Antibody loops against the active-site face of a protein-disulfide isomerase

Protein-disulfide isomerases use a pair of cysteines to make, break and rearrange disulfide bonds in other proteins. The target here is one such enzyme, from Marinifilaceae, and the binder is an antibody Fv, a heavy chain (HC) paired with a light chain (LC). The face it must cover is chemically mixed. Acidic and basic side chains sit close together, so a charge that suits one neighbor may repel the next. Between them lie an exposed aromatic ring, small residues and stretches of bare backbone. A good binder has to match charges locally and fill the shallow greasy spots.

The structures described here are models, and each verdict comes from computation, not from a binding measurement.

Target sequence: MKKIFITLLAIIATTTLFAQDDYQGSLLKNGDQIPNFSVLTLDGNEFVISDLKGKVVLINFFATWCGPCMKELPEVESQLWPKFKNENFAMISIGREHTKEQLLEFNKKKGFTFPIAPDSKREVYAKFASQYIPRNFIVDKTGKIIWQGVGFNQKELDHMMKVIQENL
Starting antibody: VH: EVQLVESGGVLVKPGGSLKLSCAASGFIFKVDVLSWVRQTPEKRLEWVATIYGRGDKTYYTDDVKGRFTVSRDNARNNLFLQMSHLRSEDTGIYYCSRDHTDGPKSFWGRGTTLTVSS VL: DIQMTQSPTSLSVSVGETVTITCRISENAEHFLAWYQQKEGKSPQLLVYAVDYLADGVPSRFSGSGSGTQYSLKINSLQSEDFGNYYCQHTLVGTLTFGGGTKVEIK

Folding the sequences together gives this model.
Amino acid sequence: MKKIFITLLAIIATTTLFAQDDYQGSLLKNGDQIPNFSVLTLDGNEFVISDLKGKVVLINFFATWCGPCMKELPEVESQLWPKFKNENFAMISIGREHTKEQLLEFNKKKGFTFPIAPDSKREVYAKFASQYIPRNFIVDKTGKIIWQGVGFNQKELDHMMKVIQENL
Amino acid sequence: EVQLVESGGVLVKPGGSLKLSCAASGFIFKVDVLSWVRQTPEKRLEWVATIYGRGDKTYYTDDVKGRFTVSRDNARNNLFLQMSHLRSEDTGIYYCSRDHTDGPKSFWGRGTTLTVSS
Amino acid sequence: DIQMTQSPTSLSVSVGETVTITCRISENAEHFLAWYQQKEGKSPQLLVYAVDYLADGVPSRFSGSGSGTQYSLKINSLQSEDFGNYYCQHTLVGTLTFGGGTKVEIK
């Protein structure tokens, strides 16, 4: 009689047990459908996320008192926005806990050309995360989150631009 | 103006129970992530617990799991730490704090002192 | 579990000296490292957040640096008001870890 080799078990199922916690304060996972929201840009245009299926979308959360955000946004203006603004791409930078008036004053000085919108009561941010900025989400043409990150450095910006480019 | 005021720290015997409170003002309390941090007599800072704005997510350091419960009352802007089965190692100054890692300010209360002793 | 080792445990220094405090962490801290100052009888106060950004009101003689598993707080030309305890702090998924502290005291 031959012995049967049944001792090879599926030593597996353990990796899924840890998938439910916040990812650095995020409420969302890569692969999730983007939460529905709309915001009014400083130019008076409505940004409605559900209308942007078919495009790659960058959603950026910032505040004017956030040091890393103030390093990030000039690089978005100089490197990312010019590269993609005329592609099948949209973006929005959302000022967490800022009024329209505060962001108008801020952008009068800064001169950023990408779309900016207020989130004065933190209601939009709260659908995405509980803490930490700058925070970015990249959404593919089907409305699925394909990348997210917290903080800023040039390596992360380069990676974001690569993800956008590869999914246009 | 942001203010956090802890209260309820007293002398308690080992095995006892106690509830600490933190009264908050000057920010959007219901959306903020809040934490309890304690400072031991040896001046070490030890994280105790964290609660998210809706109260739906809580995190605890391992040595307090099953003994401590963090909660919040967003209508009254209060944070709580319910403690049971207190040990001498729980002795310290208990601070409530508002998260700081995405901005240039942190907010800590003045602390309330818990002594766990025979 | 995240392990953080802060050194030195204490320093005895004079006004005008340059001080460096080191924090080693068992995993890459990325952007989630901060430094706190605590003066006698006070609660901790934020000095540095996101590795190298100064908190509001912090003098430019303070600086943070580092990457990966090693981070430093530097105090150039230490002033009399800088004596006290210093702590590094890391955050991960709603949890906090503190270094053991460094006491900076007058020589």

Residues are numbered sequentially along each chain, not by an antibody scheme. Binder residues carry HC or LC; the others belong to the target. The site includes the loop residues W65 and C66 and the helix residues G67, P68 and K71, beside the catalytic cysteines. Strand residues R96 and E97 and loop residues K121 and R122 form a charged patch. Y132 and I133 lie in another loop, and D22 and Q24 in a further one. In each round, mutations are made to the best design so far, called the parent.

Round 1. The first mutation is HC D102L, in CDR-H3, and its predicted effect is negative. In the parent, the D102 side chain forms a salt bridge with the target's R96, hydrogen bonds to the backbone of Y132 and I133, and packs against both residues. L102 keeps only the packing on Y132. LC T91 also loses its hydrogen bond to Y132. The likely reason is that leucine has neither the charge to pair with R96 nor the polarity to satisfy the exposed backbone. The starting antibody stays the parent.

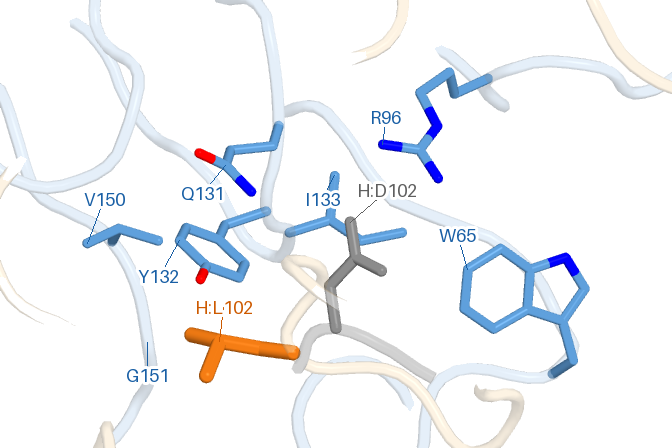
HC D102L, with the old side chain in gray, the new one in orange and target residues, including R96, Y132 and I133, in blue. The close-ups each come from a single predicted structure, whose polar contacts are dashed; the discussion ignores those that don't recur across predictions.

Round 2. HC V33Y, in CDR-H1, comes next, and computed binding goes down. V33 packs on S130 and Q131, two loop residues of the target. Y33 still does so and adds a hydrogen bond to S130, while HC R98 picks up a salt bridge with E97. Against these gains, LC H31 loses its packing on F152. The contact changes don't account for the drop by themselves; one possibility is that the much larger tyrosine is a poor fit where a small valine sat. The parent is unchanged.

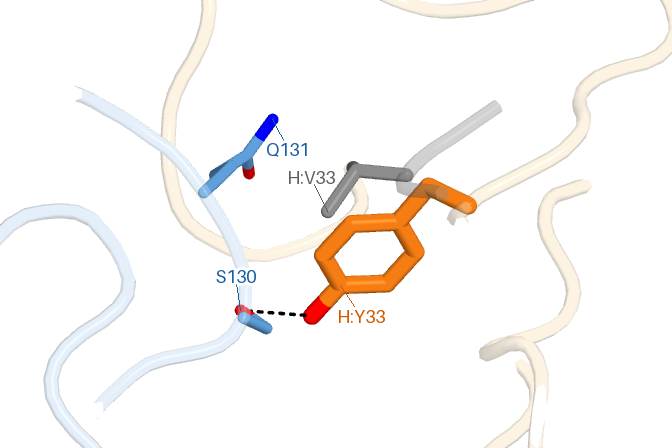
HC V33Y beside target residues S130 and Q131.

Round 3. LC Y53G, in CDR-L2, is predicted to be severely damaging. In the parent, the Y53 ring lies against G67, P68 and K71, at the start of the helix that follows the target's W65 and C66. Glycine has no side chain to replace that ring, and the model gives G53 no reliable placement. Loss of the aromatic surface probably explains much of the fall. The starting antibody remains the parent.

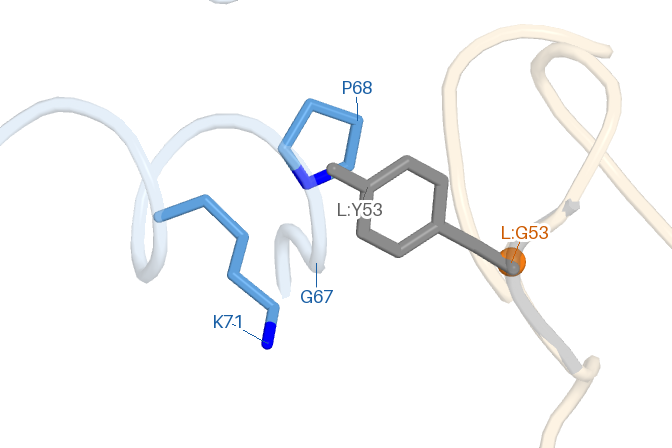
LC Y53G, laid onto the earlier design's pose, with target residues G67, P68 and K71.

Round 4. Two light-chain mutations are made together, D52E in CDR-L2 and V93G in CDR-L3, and the pair is predicted to be advantageous. D52 makes no steady contact with the target, whereas the longer E52 forms a salt bridge with K71. V93 packs on D22, while G93 gives up that side chain and makes a hydrogen bond from its own backbone to Q24. Both new contacts are plausible contributors, but the mutations are never tested apart, so neither can claim the gain. The double mutant becomes the parent.

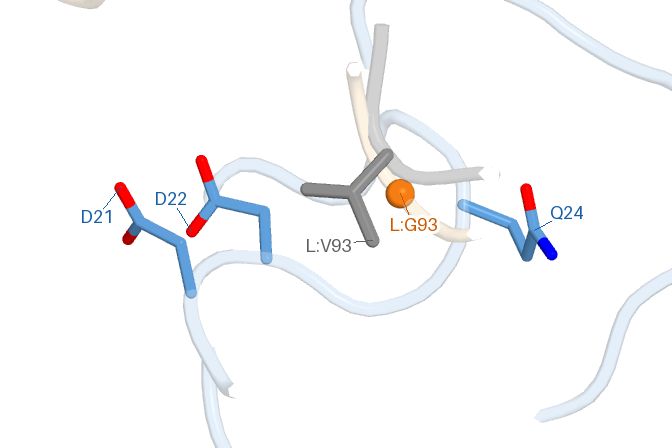
LC V93G, one of the round's two mutations, near target residues D21, D22 and Q24.

Round 5. HC T101E, in CDR-H3, is predicted to be tolerated, with computed binding about level with the parent. T101 packs on the target's Y132, and E101 does the same. Nearby, HC D99 gains a hydrogen bond to Y132, without a visible benefit overall. The added negative charge finds no partner in the model, which may be why it brings no gain. The round 4 design stays the parent.

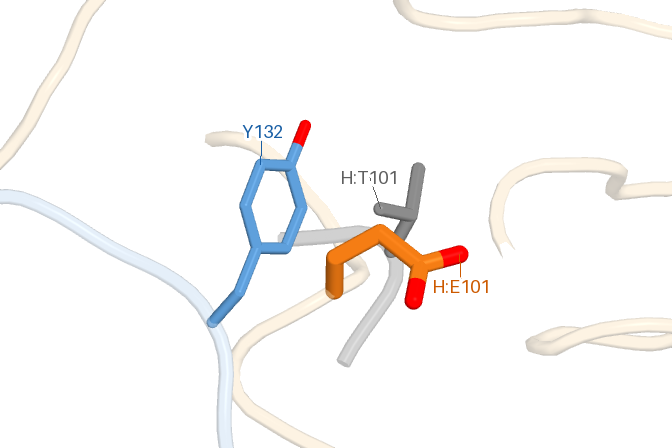
HC T101E against target residue Y132.

Round 6. The same position is tried again with HC T101F, and again the predicted effect is close to neutral. F101 packs on Y132, as T101 does, and no other contact is reported to change. An aromatic ring facing a tyrosine might be expected to help, but here it earns nothing measurable in the model. With a small polar, an acidic and an aromatic residue all scoring alike, this position looks permissive. The parent carries over.

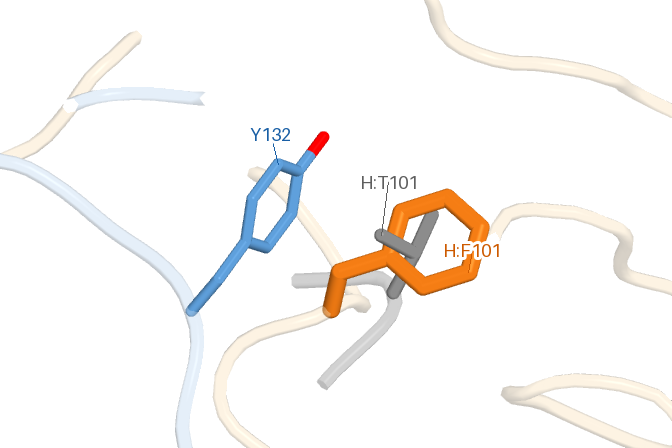
HC T101F against target residue Y132.

Round 7. With LC L92K, in CDR-L3, computed binding goes up. The direct contacts hardly explain it, since both L92 and K92 only graze Q24. The other changes are on the heavy chain, where I28 now packs on K121 and D32 comes near E97, a pairing of like charges that should not help. A tentative reading is that a positive charge suits this acidic stretch, with D21 and D22 close to Q24 in sequence, though no salt bridge is modelled. L92K is kept, and the design carrying it is the new parent.

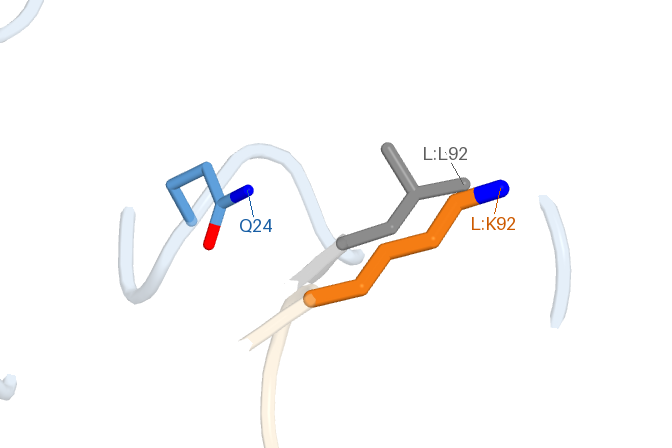
LC L92K near target residue Q24.

Round 8. HC I28L, in CDR-H1, leaves predicted binding about the same. I28 packs on K121 in the parent, while L28 shifts to E97 and R122. Around it, HC D99 gains a hydrogen bond to Y132, HC Y59 loses one to D22, and HC D32 is no longer close to E97. Isoleucine and leucine are similar in size and greasiness, which probably explains why the exchange is nearly neutral. The round 7 design stays the parent.

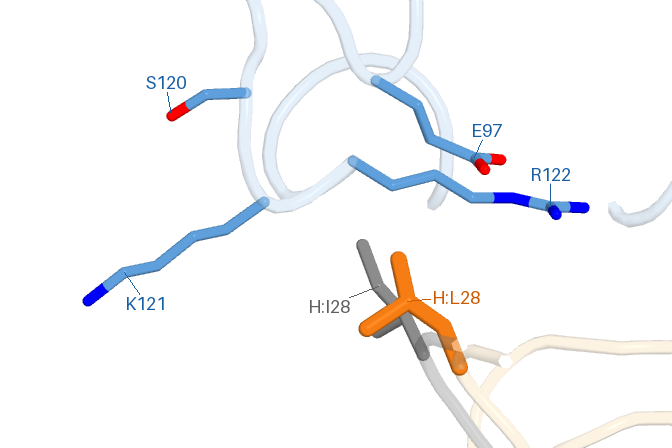
HC I28L near target residues E97, S120, K121 and R122.

Round 9. HC Y52N, in CDR-H2, has a strongly negative predicted effect. The parent's Y52 packs on S130, but N52 keeps no steady contact with the target. The light chain suffers too, as the backbone hydrogen bonds from T91 and G93 to Q24 both disappear. Asparagine is smaller and has no ring, so it likely cannot cover the surface that tyrosine does. The parent is unchanged.

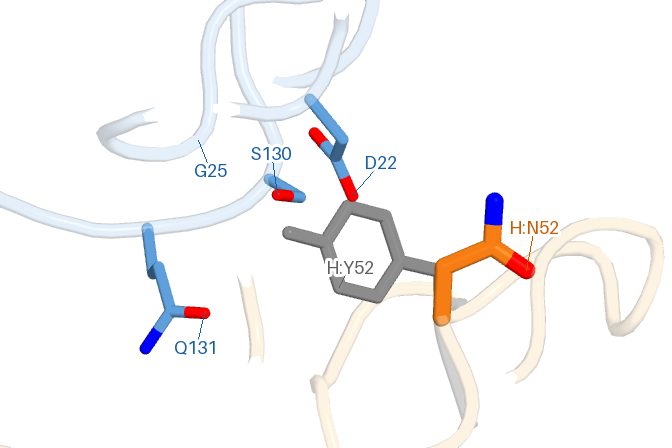
HC Y52N near target residues D22, G25, S130 and Q131.

Round 10. LC H31Q, in CDR-L1, is predicted to be tolerated. H31 packs on G151 and F152 and hydrogen bonds to E156. Q31 keeps the packing on G151 and trades the other contacts for a hydrogen bond to the backbone of I133. The salt bridge between LC E52 and K71, absent from the parent's current model, also reappears. Both side chains are polar and can hydrogen bond, so one set of contacts may simply offset the other. The parent stays as it was.

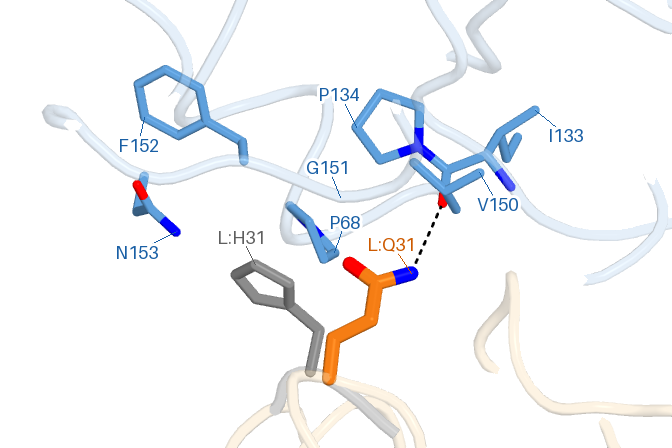
LC H31Q near target residues including I133, G151 and F152.

Round 11. HC K57Y, in CDR-H2, is predicted to be highly damaging. K57 touches D22, S26 and L27 only lightly in this parent, although in the starting model it forms a salt bridge with D22. Y57 has no dependable position. The contacts alone would not foretell so large a loss, but removing a positive charge beside an acidic residue is a reasonable suspect. The round 7 design is still the parent.

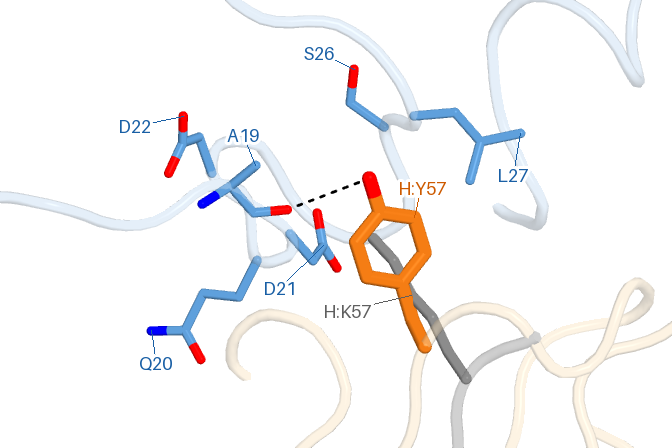
HC K57Y near target residues including D22, S26 and L27.

Round 12. The mutation HC V31N, in CDR-H1, is predicted to be advantageous. V31 packs on R122. N31 keeps that packing, and its backbone now hydrogen bonds to R122, while HC I28 loses its contact with K121. The new bond comes from the backbone, not from the asparagine side chain, but a polar residue may still sit more comfortably than valine beside a charged arginine. V31N joins the earlier changes in a new parent.

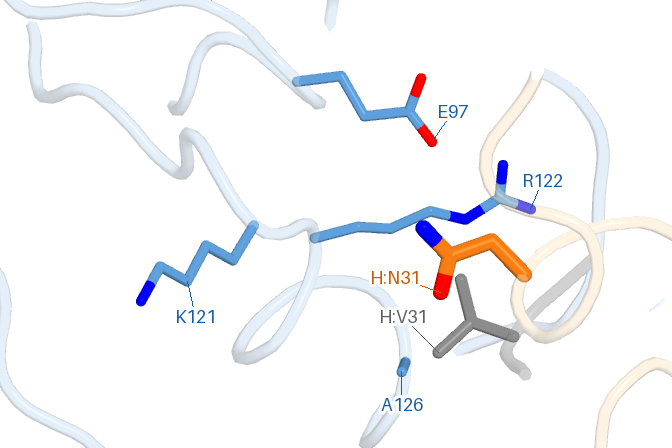
HC V31N near target residues E97, K121, R122 and A126.

Round 13. HC H100E, in CDR-H3, sends computed binding down. H100 merely brushes R96, whereas E100 forms a full salt bridge with it. On the other side of the ledger, HC Y52 loses a hydrogen bond to D22. The new salt bridge may add little because HC D102 already pairs with R96 in the parent, yet the contacts don't fully explain the loss. The round 12 design stays the parent.

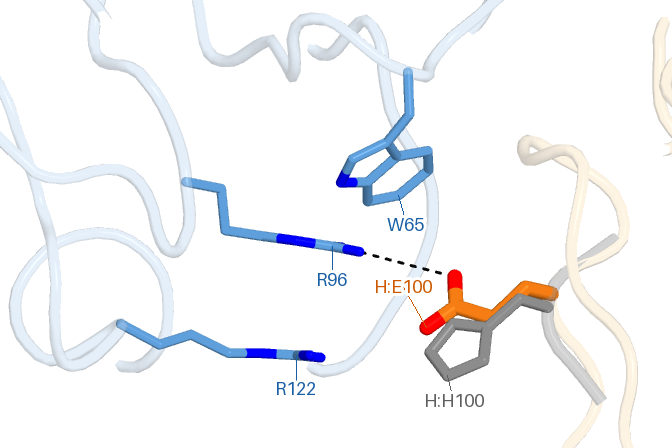
HC H100E near target residues W65, R96 and R122.

Round 14. LC K92N returns to a position already changed once, and the predicted effect is negative. K92 only grazes Q24, while N92 makes a backbone-to-backbone hydrogen bond with it. LC E30 also gains a hydrogen bond to Q24, and the G93 backbone gains one to Q131, but the backbone bonds from T91 and G93 to Q24 are lost. Asparagine lacks lysine's charge, as leucine did, so both comparisons fit the idea that a positive charge helps here. The parent is unchanged.

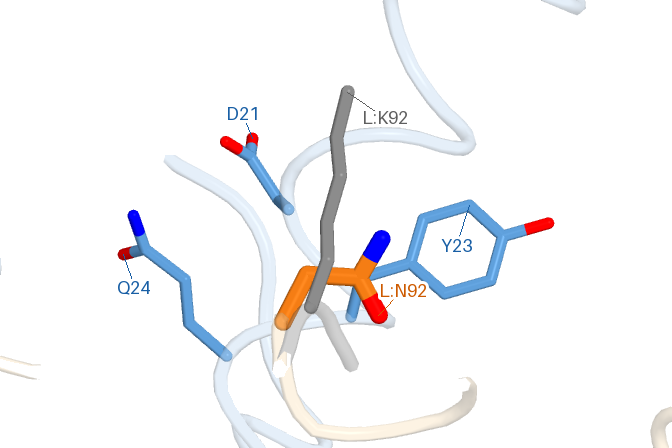
LC K92N near target residues D21, Y23 and Q24.

Round 15. Two light-chain aromatics change together, F32Y in CDR-L1 and Y49W in the framework, and the pair is predicted to be severely damaging. F32 packs on Q24, Y132 and V150, and the Y49 side chain hydrogen bonds to the backbone of G67. Neither replacement settles into a trustworthy position. Added polarity at 32 or added bulk at 49 could be at fault, but the round cannot separate them. The round 12 design remains the parent.

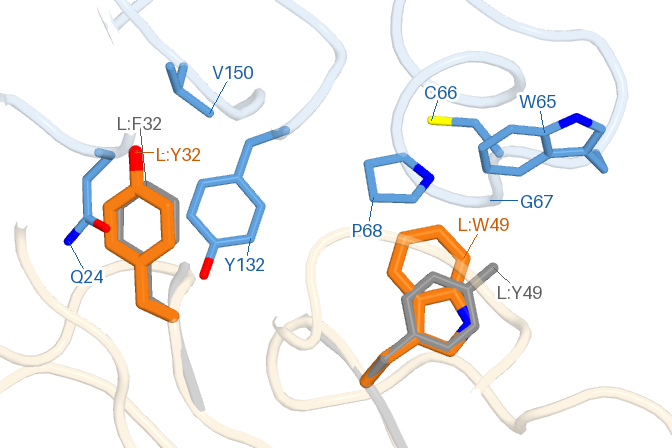
LC F32Y and Y49W, laid onto the earlier design's pose, near target residues including Q24, G67, Y132 and V150.

Round 16. HC D32E, in CDR-H1, leaves computed binding about where it was. D32 and E32 both form a salt bridge with R122, and both sit near the like-charged E97. HC Y52 loses its hydrogen bond to D22, with no clear cost. The shared negative charge probably matters more than the extra length. The parent is kept.

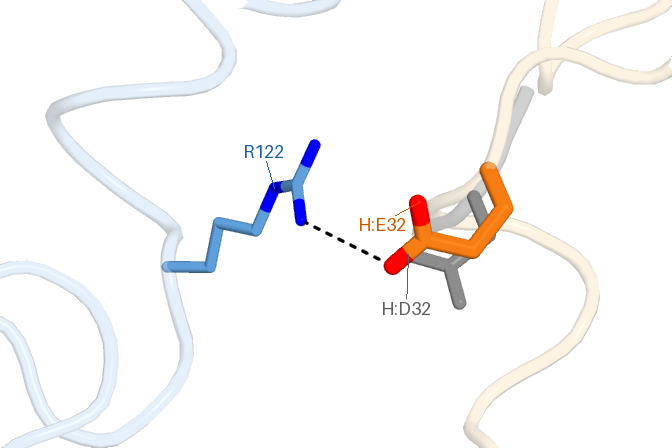
HC D32E near target residue R122.

The best design overall is therefore the round 12 parent, carrying HC V31N with LC D52E, L92K and V93G. Its predicted binding is far better than that of the starting antibody.

Final antibody: VH: EVQLVESGGVLVKPGGSLKLSCAASGFIFKNDVLSWVRQTPEKRLEWVATIYGRGDKTYYTDDVKGRFTVSRDNARNNLFLQMSHLRSEDTGIYYCSRDHTDGPKSFWGRGTTLTVSS VL: DIQMTQSPTSLSVSVGETVTITCRISENAEHFLAWYQQKEGKSPQLLVYAVEYLADGVPSRFSGSGSGTQYSLKINSLQSEDFGNYYCQHTKGGTLTFGGGTKVEIK

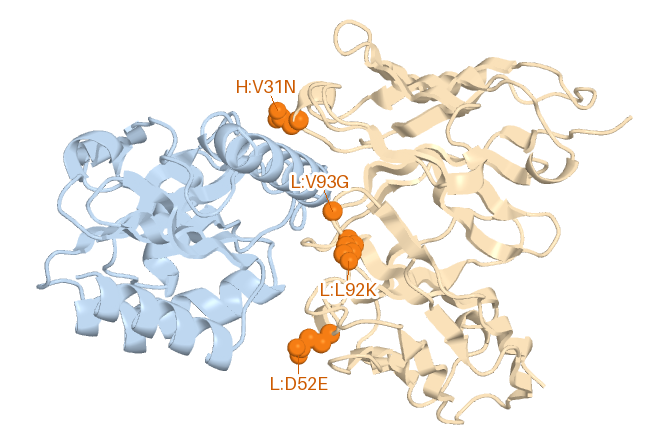
The whole final complex, with the target in pale blue, the binder in pale orange and the side chains that differ from the start as orange spheres.

What this target wants from a binder, as far as the predictions go, is a few well-placed aromatics and charges that match their immediate neighbors. The models favor tyrosine at HC 52, over S130 and D22, and at LC 53, against G67, P68 and K71; asparagine at the first and glycine at the second are both predicted to cost a great deal. LC F32 and Y49 are best left alone together, though which of them matters more is unknown.

Among the charges, the predictions favor aspartate over leucine at HC 102, where it meets R96 and the backbone of Y132 and I133. At HC 32 an acid of either length serves R122. Lysine is preferred to tyrosine at HC 57, near D22, and to leucine or asparagine at LC 92, although its contacts there are slight. A further acid at HC 100 is not favored, even with R96 in reach.

Elsewhere, size and polarity guide the choice. Valine is preferred to tyrosine at HC 33, and asparagine to valine at HC 31. Glutamate at LC 52 with glycine at LC 93 is favored as a pair, with the credit undivided. HC 28 accepts isoleucine or leucine, LC 31 histidine or glutamine, and HC 101 threonine, glutamate or phenylalanine, so these positions offer freedom more than gain.

The broader caution is to avoid stripping aromatics from the contact surface, and to avoid judging a mutation by one new bond. Several changes here gain a hydrogen bond or salt bridge and are still predicted to bind less well.